# Designing a minibinder against toxin CcdB

Target, toxin CcdB: MRCNAPRANGRPSLRRTAPSPTSSPHLLTDQFDVYANVGQNKNIPYVVVVQSKIFDAAPRRVVIPLVRKSTQSPTPSRVTPELTVAGHSVILQPLETTSVPLAVLNKPAGTLKDQGQLIIDALEELFTRSFG

Starting binder: MRRSLLSRRDRRALRRLLREYLLNGDPASAAAARRLIARIAVKLLEAAKDMSDEEAERRFKKLRIMFILFGLDERFLERIRRRVFS

Predicted structure:
């Protein structure tokens, strides 16, 4: 509900401390959570976390960029599906998948959990089509 | 042989392992997927002899994404890639 970065304590909110690994599994990120990309590339407004929540103790997250539809050269496909984030159309870019430090995921922008099947389908298609 | 690096059975297994790892966080599925992905990397080394450099590079890019997703050592992939593009 509130950002992790700002306040050291307090529940505005329930973040900012480094809890013991066993006490707060939700402190960091959840799978399919979306974060604003604060980098210089304005064509990539968001990234989505795809790493399983069972690895929430890891210091990094695997993310996939979400680009603005108007900047996407090809039309959406099963590998690059169109998704909706906060009412905006974006296109998943699985070929740009990368690992980032958890600390850079500090501006929550919603979730794609209800569209998570499209993301999983895209990864399956990418991996099975590419080698077979 | 240059058509597919995965049998139908292995393709089905990779799909299942990906879902079990990503959705359920199953460490055994992650380990099994890593082994399968490593075999794909070795098969790509062999198959690259019959590919254009452009096609081989596209396949290596996709394989790198699998390495990232499953936490495999990208240095292993780079050694294979170097042999192909020597």
């Amino acid at each position: 509900m509130r950002c992790n970065a700002p306040r050291a304590n307090g529940r505005p909110s329930l973040r900012r401390t480094a809890p013991s690994p066993t006490s707060s599994p939700h402190l960091l990120t959840d799978q399919f959570d979306v974060y604003a990309n604060v980098g210089q590339n304005k064509n990539i407004p968001y990234v989505v976390v795809v790493q399983s929540k069972i690895f929430d103790a890891a210091p990094r997250r695997v993310v996939i960029p979400l680009v603005r539809k108007s900047t996407q050269s090809p039309t959406p496909s099963r590998v690059t599906p169109e998704l909706t984030v906060a009412g905006h159309s974006v296109i998943l870019q699985p070929l740009e998948t990368t690992s980032v430090p958890l600390a850079v995921l500090n501006k929550p922008a919603g979730t794609l959990k209800d569209q998570g099947q499209l993301i999983i389908d895209a990864l399956e298609e990418l991996f099975t089509r590419s080698f077979g | 042989m240059r058509r597919s690096l995965l049998s139908r059975r292995d393709r089905r297994a990779l799909r299942r392992l990906l879902r079990e790892y990503l959705l359920n966080g199953d460490p055994a599925s992650a380990a099994a997927a890593r082994r399968l992905i490593a075999r794909i990397a070795v098969k790509l080394l062999e198959a690259a002899k019959d590919m254009s450099d452009e096609e081989a590079e596209r396949r290596f890019k996709k394989l790198r994404i699998m390495f990232i997703l499953f936490g495999l050592d990208e240095r292993f992939l780079e050694r294979i890639r170097r042999r192909v593009f020597s």

Every structure here, and every gain, loss or lack of change, is a computational estimate rather than a measurement.

## The binder's first helix and opening loop

What happens when Leu23Ala shortens a side chain in the binder's first helix?

Result: The modelled interface is about as good as before. Leucine rests against the target's Ile120, which alanine only grazes, and the binder's Arg34 picks up a contact with target Phe55. A large hydrophobic group seems dispensable here. The starting design remains the running best.

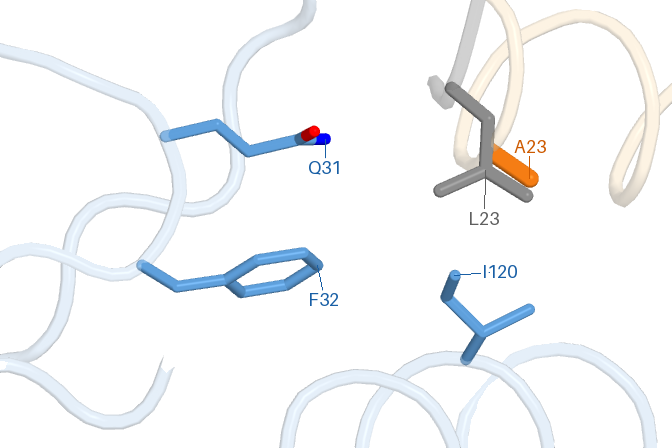
Leu23Ala beside target Gln31, Phe32 and Ile120, with the old side chain in gray, the new one in orange and target residues in blue. Dashes in these pictures mark polar contacts in a single prediction; the description keeps to bonds found in a majority of the models.

How does Leu6Phe/Arg59Tyr fare, with aromatic rings in the opening loop and third helix?

Result: By the model, binding is about equally likely, so neither mutation is kept. Binder Leu6 lies against target Phe131 and shares a backbone hydrogen bond with it, whereas phenylalanine merely brushes target Phe127. Position 59 stays marginal. The binder's Leu5 also loses its hydrogen bond to Phe131, and the contacts do not explain why these losses cost so little.

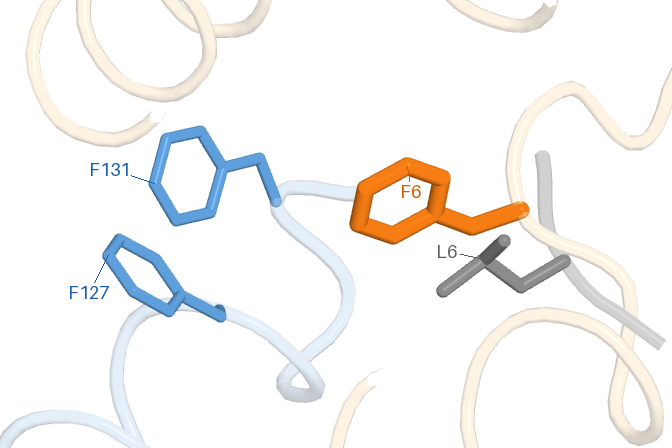
Leu6Phe with target Phe127 and Phe131.

What does Leu18Met/Leu23Arg do to the first helix's fit?

Result: The modelled interface holds level, and the running best stands. Methionine, flexible and hydrophobic, meets the same target residues as Leu18: Leu123, Glu124 and Phe127. Arginine still touches target Ile120, plausibly through the nonpolar stem of its side chain.

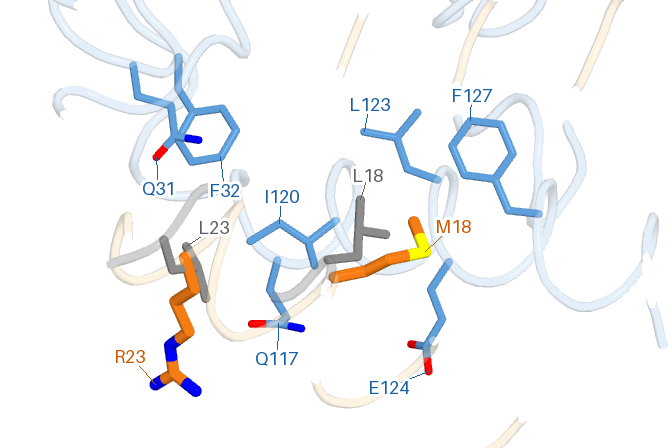
Leu18Met/Leu23Arg among target residues including Ile120, Leu123, Glu124 and Phe127.

## The target's loops at Glu96 and Ser52

Does it matter if Lys61Arg exchanges one positive side chain for another in the binder's third helix?

Result: Predicted binding hardly changes, and lysine stays. Both residues form a salt bridge with the target's Glu96, which suggests that either way of presenting the charge will serve.

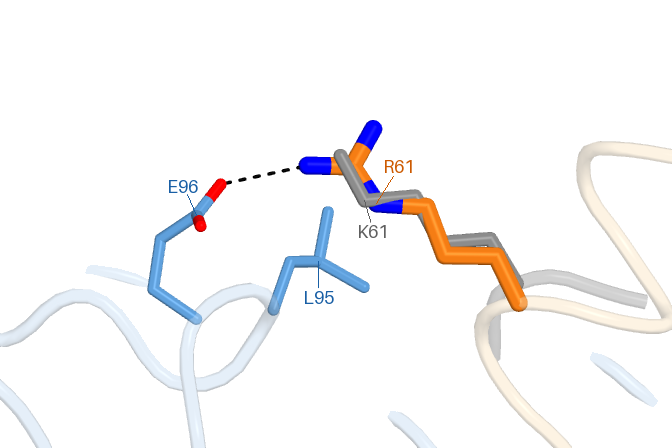
Lys61Arg next to target Leu95 and Glu96.

What follows when Gly25Asn adds a side chain to the loop after the first helix?

Result: The modelled interface neither improves nor deteriorates, so the mutant is set aside. Glycine skims the target's Ser52 and Ile54, while asparagine hydrogen-bonds to Ser52 and to the backbone of target Lys53. Elsewhere, binder Leu6 lets go of target Phe131, so gains and losses may cancel.

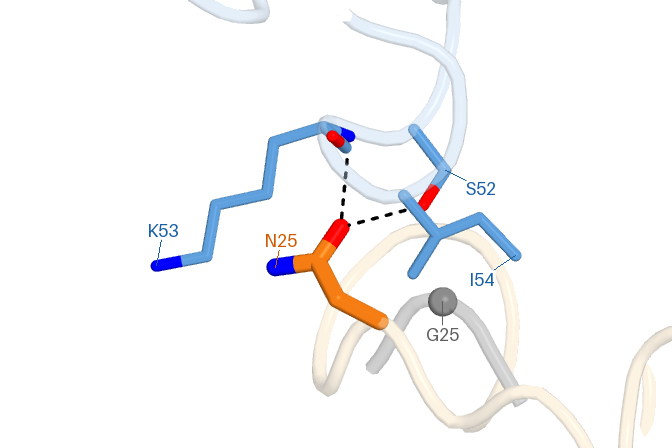
Gly25Asn alongside target Ser52, Lys53 and Ile54.

## The end of the target's C-terminal helix

What is the effect of Lys62Val, which puts a short, branched residue in the binder's third helix?

Result: The modelled interface improves, and this mutant becomes the running best. Lysine touches the target's Leu95, Leu126, Ser130 and Phe131 and hydrogen-bonds to Ser130. Valine gives up that bond and Leu95, keeps the other contacts and adds target Phe127. Binder Arg59 also settles against Phe131. This largely nonpolar patch probably suits a compact hydrophobic group better than a charge that prefers water.

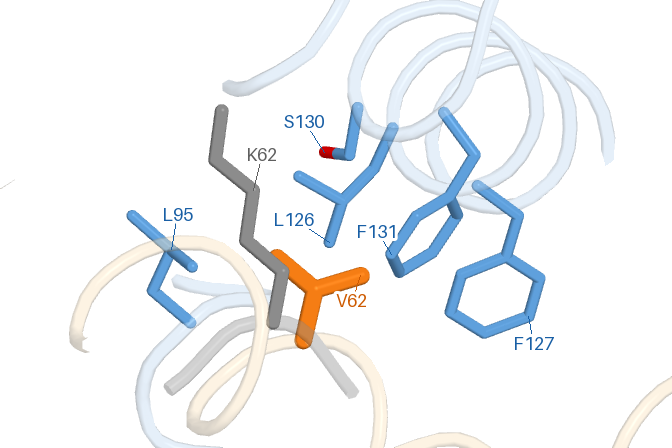
Lys62Val amid target Leu95, Leu126, Phe127, Ser130 and Phe131.

How does the same site respond to Val62Tyr?

Result: The mutant is far less likely to bind, by the model, and valine is retained. Tyrosine reaches target Leu95 and keeps Leu126 and Ser130, but loses both Phe127 and Phe131. Binder Arg59 loses its hold on Ser130 and Phe131 too. The ring may be too large to sit where valine does.

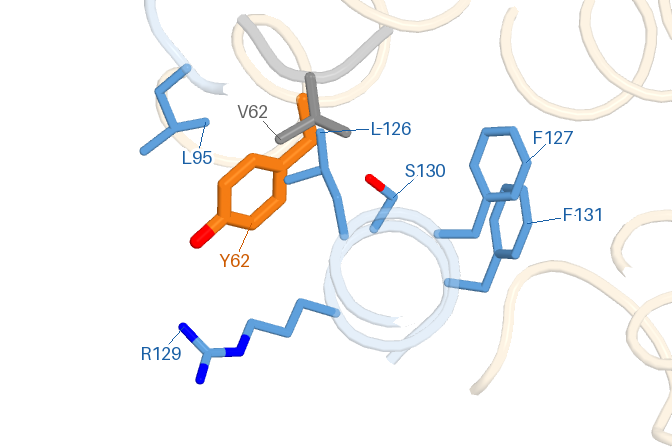
Val62Tyr with target Leu95, Leu126, Phe127, Arg129, Ser130 and Phe131.

What does Leu5Val change in the binder's opening loop?

Result: The modelled interface is much the same, and the mutation is not adopted. Like leucine, valine touches target Phe131 and makes a backbone-to-backbone hydrogen bond with it. Such a bond needs no particular side chain, which may explain the tolerance.

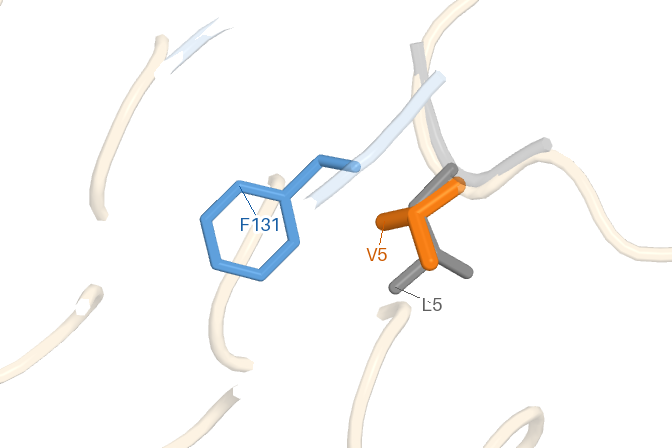
Leu5Val beside target Phe131.

What comes of Pro27Glu/Val62Trp, which alters the second and third helices together?

Result: The modelled interface deteriorates sharply, and both mutations are dropped. Glutamate lightly touches target Ile54, where proline had no lasting contact. Of valine's target partners, tryptophan retains only Ser130, and binder Leu5 and Leu6 lose their backbone bonds to target Phe131. Crowding at position 62 would agree with the tyrosine mutant, although the two mutations are not separated here.

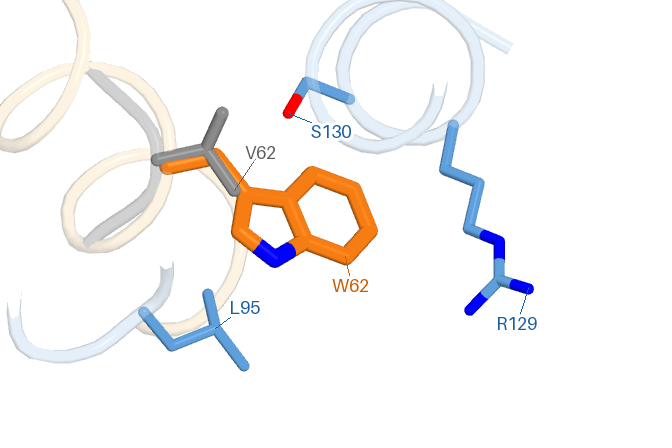
Val62Trp near target Leu95, Arg129 and Ser130, with the old binder laid onto the new pose.

## The binding faces of the first and third helices

What happens when Arg19Trp trades a charge in the first helix for an aromatic ring?

Result: By the model, the mutant is about as likely to bind as the running best, which stays. Arginine lies along target Ile120 and Glu124 and forms salt bridges with Asp121 and Glu124, while tryptophan meets target Gln117 instead. The binder's Arg15 gains a bridge to Glu124, possibly making up for the loss.

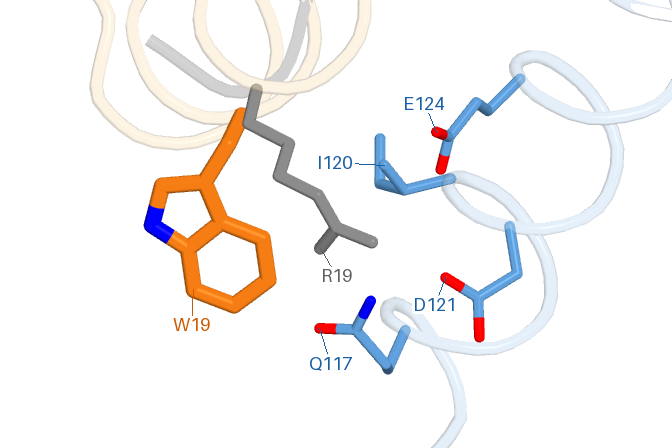
Arg19Trp facing target Gln117, Ile120, Asp121 and Glu124.

How does Tyr21Thr/Leu63Tyr fare, removing a ring from the first helix and adding one to the third?

Result: The effect on the modelled interface is neutral, and the pair is left behind. Threonine keeps the backbone hydrogen bond to target Ser52 but loses tyrosine's packing against Ser52, Ile54 and Phe55. Either residue at binder position 63 touches target Phe131. New contacts elsewhere, including binder Leu69 with target Leu123, may compensate.

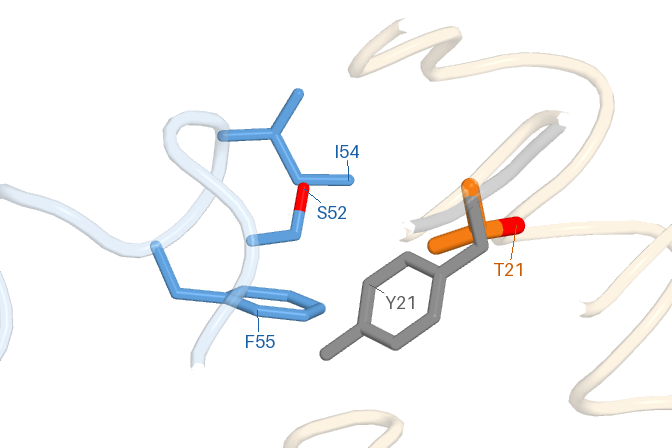
Tyr21Thr with target Ser52, Ile54 and Phe55.

What difference does the extra carbon of Val62Leu make?

Result: Binding becomes less likely, by the model, so valine remains. Leucine gains target Leu95 and keeps Leu126, Ser130 and Phe131, but misses Phe127. Lysine, tyrosine and tryptophan also lack that contact, which suggests that valine's shape matters as well as its hydrophobicity.

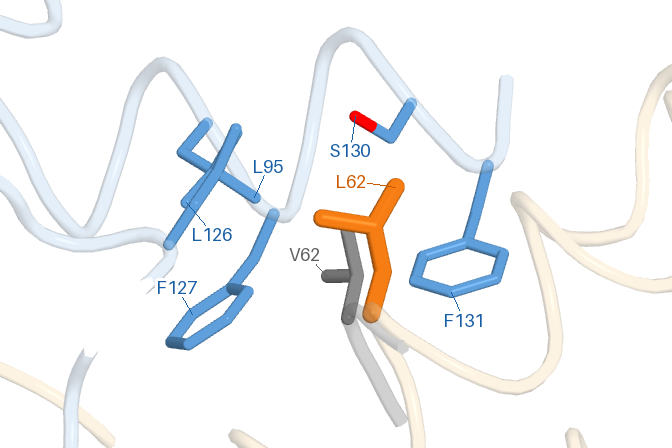
Val62Leu among target Leu95, Leu126, Phe127, Ser130 and Phe131.

How does the first helix respond to Leu18Arg/Leu23Ile?

Result: The modelled interface deteriorates, and the running best is unchanged. Arginine forms a salt bridge with target Glu124 and still touches Phe127, but loses Leu123. Isoleucine preserves the contact with target Ile120, while binder Arg11 and Arg15 slip off target Thr128. A charge may sit poorly in the partly nonpolar site at position 18, though the isoleucine could contribute.

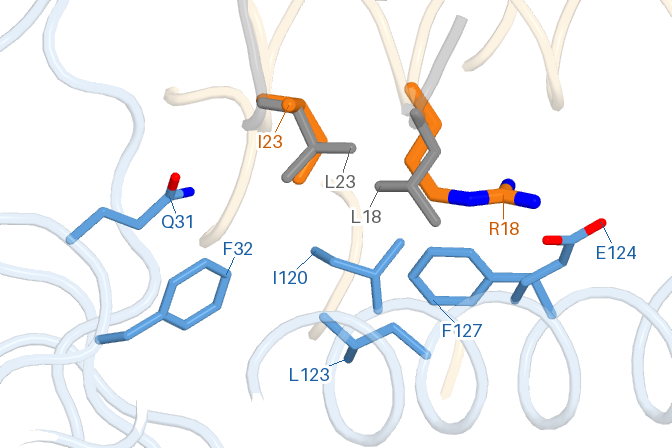
Leu18Arg/Leu23Ile with target residues including Ile120, Leu123, Glu124 and Phe127.

## Around the target's Leu95, Phe55 and Phe127

What does Tyr21Ile/Ile65Tyr do by swapping residue types between the first and third helices?

Result: The mutant is much less likely to bind, by the model, and is discarded. Binder position 21 keeps only its backbone bond to target Ser52. At binder position 65, tyrosine retains target Leu95 and Thr97 and adds a hydrogen bond to the Leu95 backbone, but loses Phe127. Since a similar loss at position 21 is tolerated in the threonine mutant, suspicion falls on Ile65Tyr, although it is not tested alone.

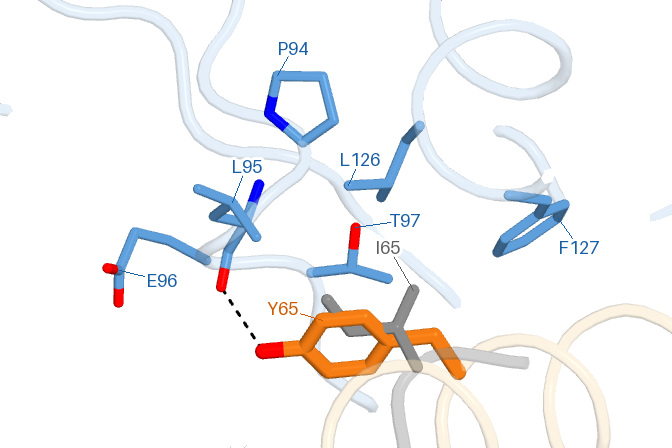
Ile65Tyr beside target Pro94, Leu95, Glu96, Thr97, Leu126 and Phe127.

How does Lys61Arg behave now that its neighbour in the binder is valine?

Result: Once again the modelled interface holds steady, and lysine is kept. Both side chains touch target Leu95 and pair with Glu96. Arginine adds a hydrogen bond to the Leu95 backbone, which may bring little because exposed polar groups already bond well to water.

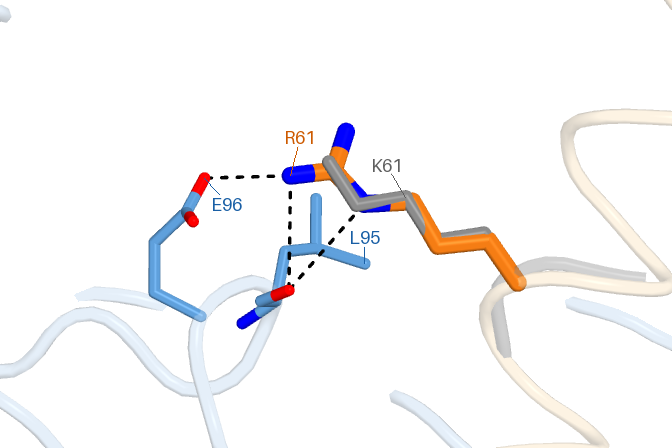
Lys61Arg with target Leu95 and Glu96.

What happens when Ala30Leu/Leu69Val enlarges a side chain in the second helix and shrinks one in the third?

Result: The modelled interface improves, and both mutations join Lys62Val in the running best. Alanine has no consistent target partner, whereas leucine reaches the target's Ile54 and Phe55. Valine at position 69 maintains the contact with target Phe127, which binder Phe70 now touches too. The benefit could come from covering the hydrophobic loop, from a closer fit around Phe127, or from both.

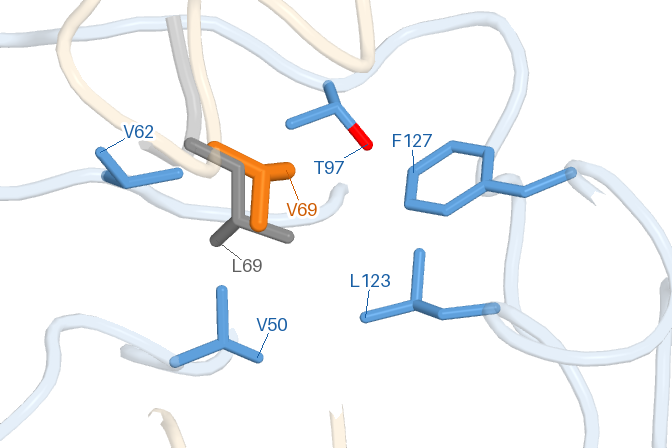
Leu69Val near target Val50, Val62, Thr97, Leu123 and Phe127.

## Around the target's Leu123

What is the effect of Leu18Phe, which brings a ring to the first helix?

Result: The model finds binding about as likely as before, and leucine stays. Phenylalanine meets the same target residues, Leu123, Glu124 and Phe127. Taken with the methionine mutant, this suggests that the site accepts several nonpolar shapes.

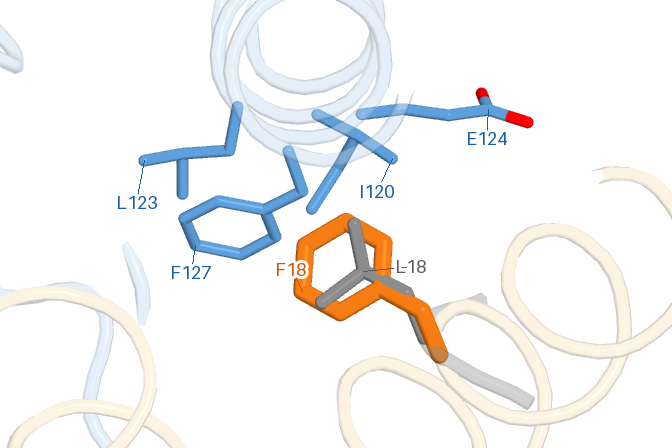
Leu18Phe against target Ile120, Leu123, Glu124 and Phe127.

How does Leu6Ala/Leu22Tyr fare, with a smaller residue in the opening loop and a larger one in the first helix?

Result: The modelled interface deteriorates, so neither mutation is carried forward. Alanine keeps the backbone bond to target Phe131 but no longer nestles against it. Binder Leu22 touches target Ile120 and bonds through its backbone to Gln31. Tyrosine trades these for contacts with target Gln31, Val50, Ser52 and Leu123 and a hydrogen bond to the Val50 backbone. The added contacts apparently fail to repay the losses, and either mutation could be responsible.

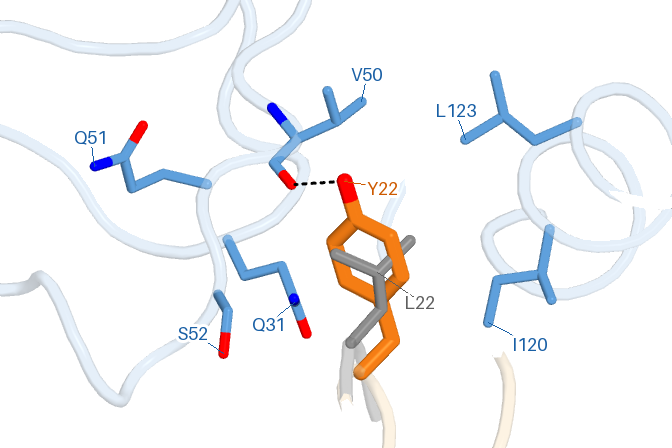
Leu22Tyr among target Gln31, Val50, Gln51, Ser52, Ile120 and Leu123.

## The whole interface

The best design overall carries Ala30Leu/Lys62Val/Leu69Val. By the model, it is far more likely to bind than the starting design, and its interface is predicted with confidence.

Final binder: MRRSLLSRRDRRALRRLLREYLLNGDPASLAAARRLIARIAVKLLEAAKDMSDEEAERRFKVLRIMFIVFGLDERFLERIRRRVFS

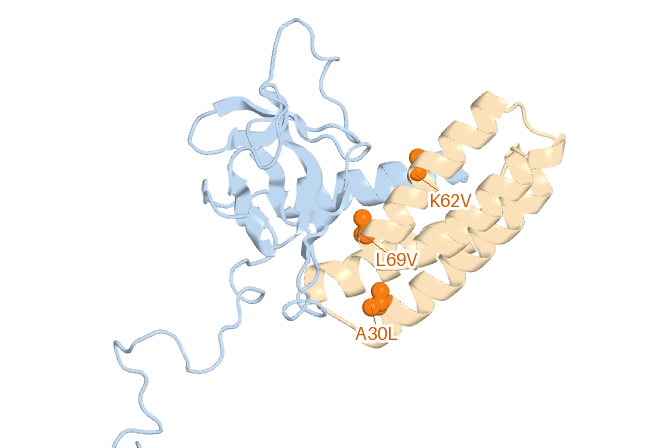
The final complex, with the target in pale blue, the binder in pale orange and the side chains of Ala30Leu/Lys62Val/Leu69Val as orange spheres.

The predictions favor a closely fitted hydrophobic surface around CcdB's Phe127 and Phe131. The binder's third helix supplies most of it through Val62, Leu63, Ile65, Met66, Val69 and Phe70, while Leu5 and Leu6 add backbone bonds to target Phe131. The clearest preference is for compact valine at binder position 62. Leucine at position 30, which joins binder Tyr21 over target Ile54 and Phe55, is favored in combination with Val69.

On the binder's first helix, the predictions support a nonpolar residue at position 18, where leucine, methionine and phenylalanine all serve. Binder Arg19 and Lys61 offer positive charge to acidic target residues, but position 19 also accepts tryptophan, position 61 accepts arginine, and position 23 tolerates both alanine and arginine.

The main thing to avoid is a longer or bulkier side chain at binder position 62. Arginine at 18, tyrosine at 65, and alanine at 6 with tyrosine at 22 also call for caution, though that evidence comes from double mutants. Across these predictions, extra hydrogen bonds and salt bridges are no guarantee of progress, and the gains accompany added nonpolar contact with the target's aromatic residues.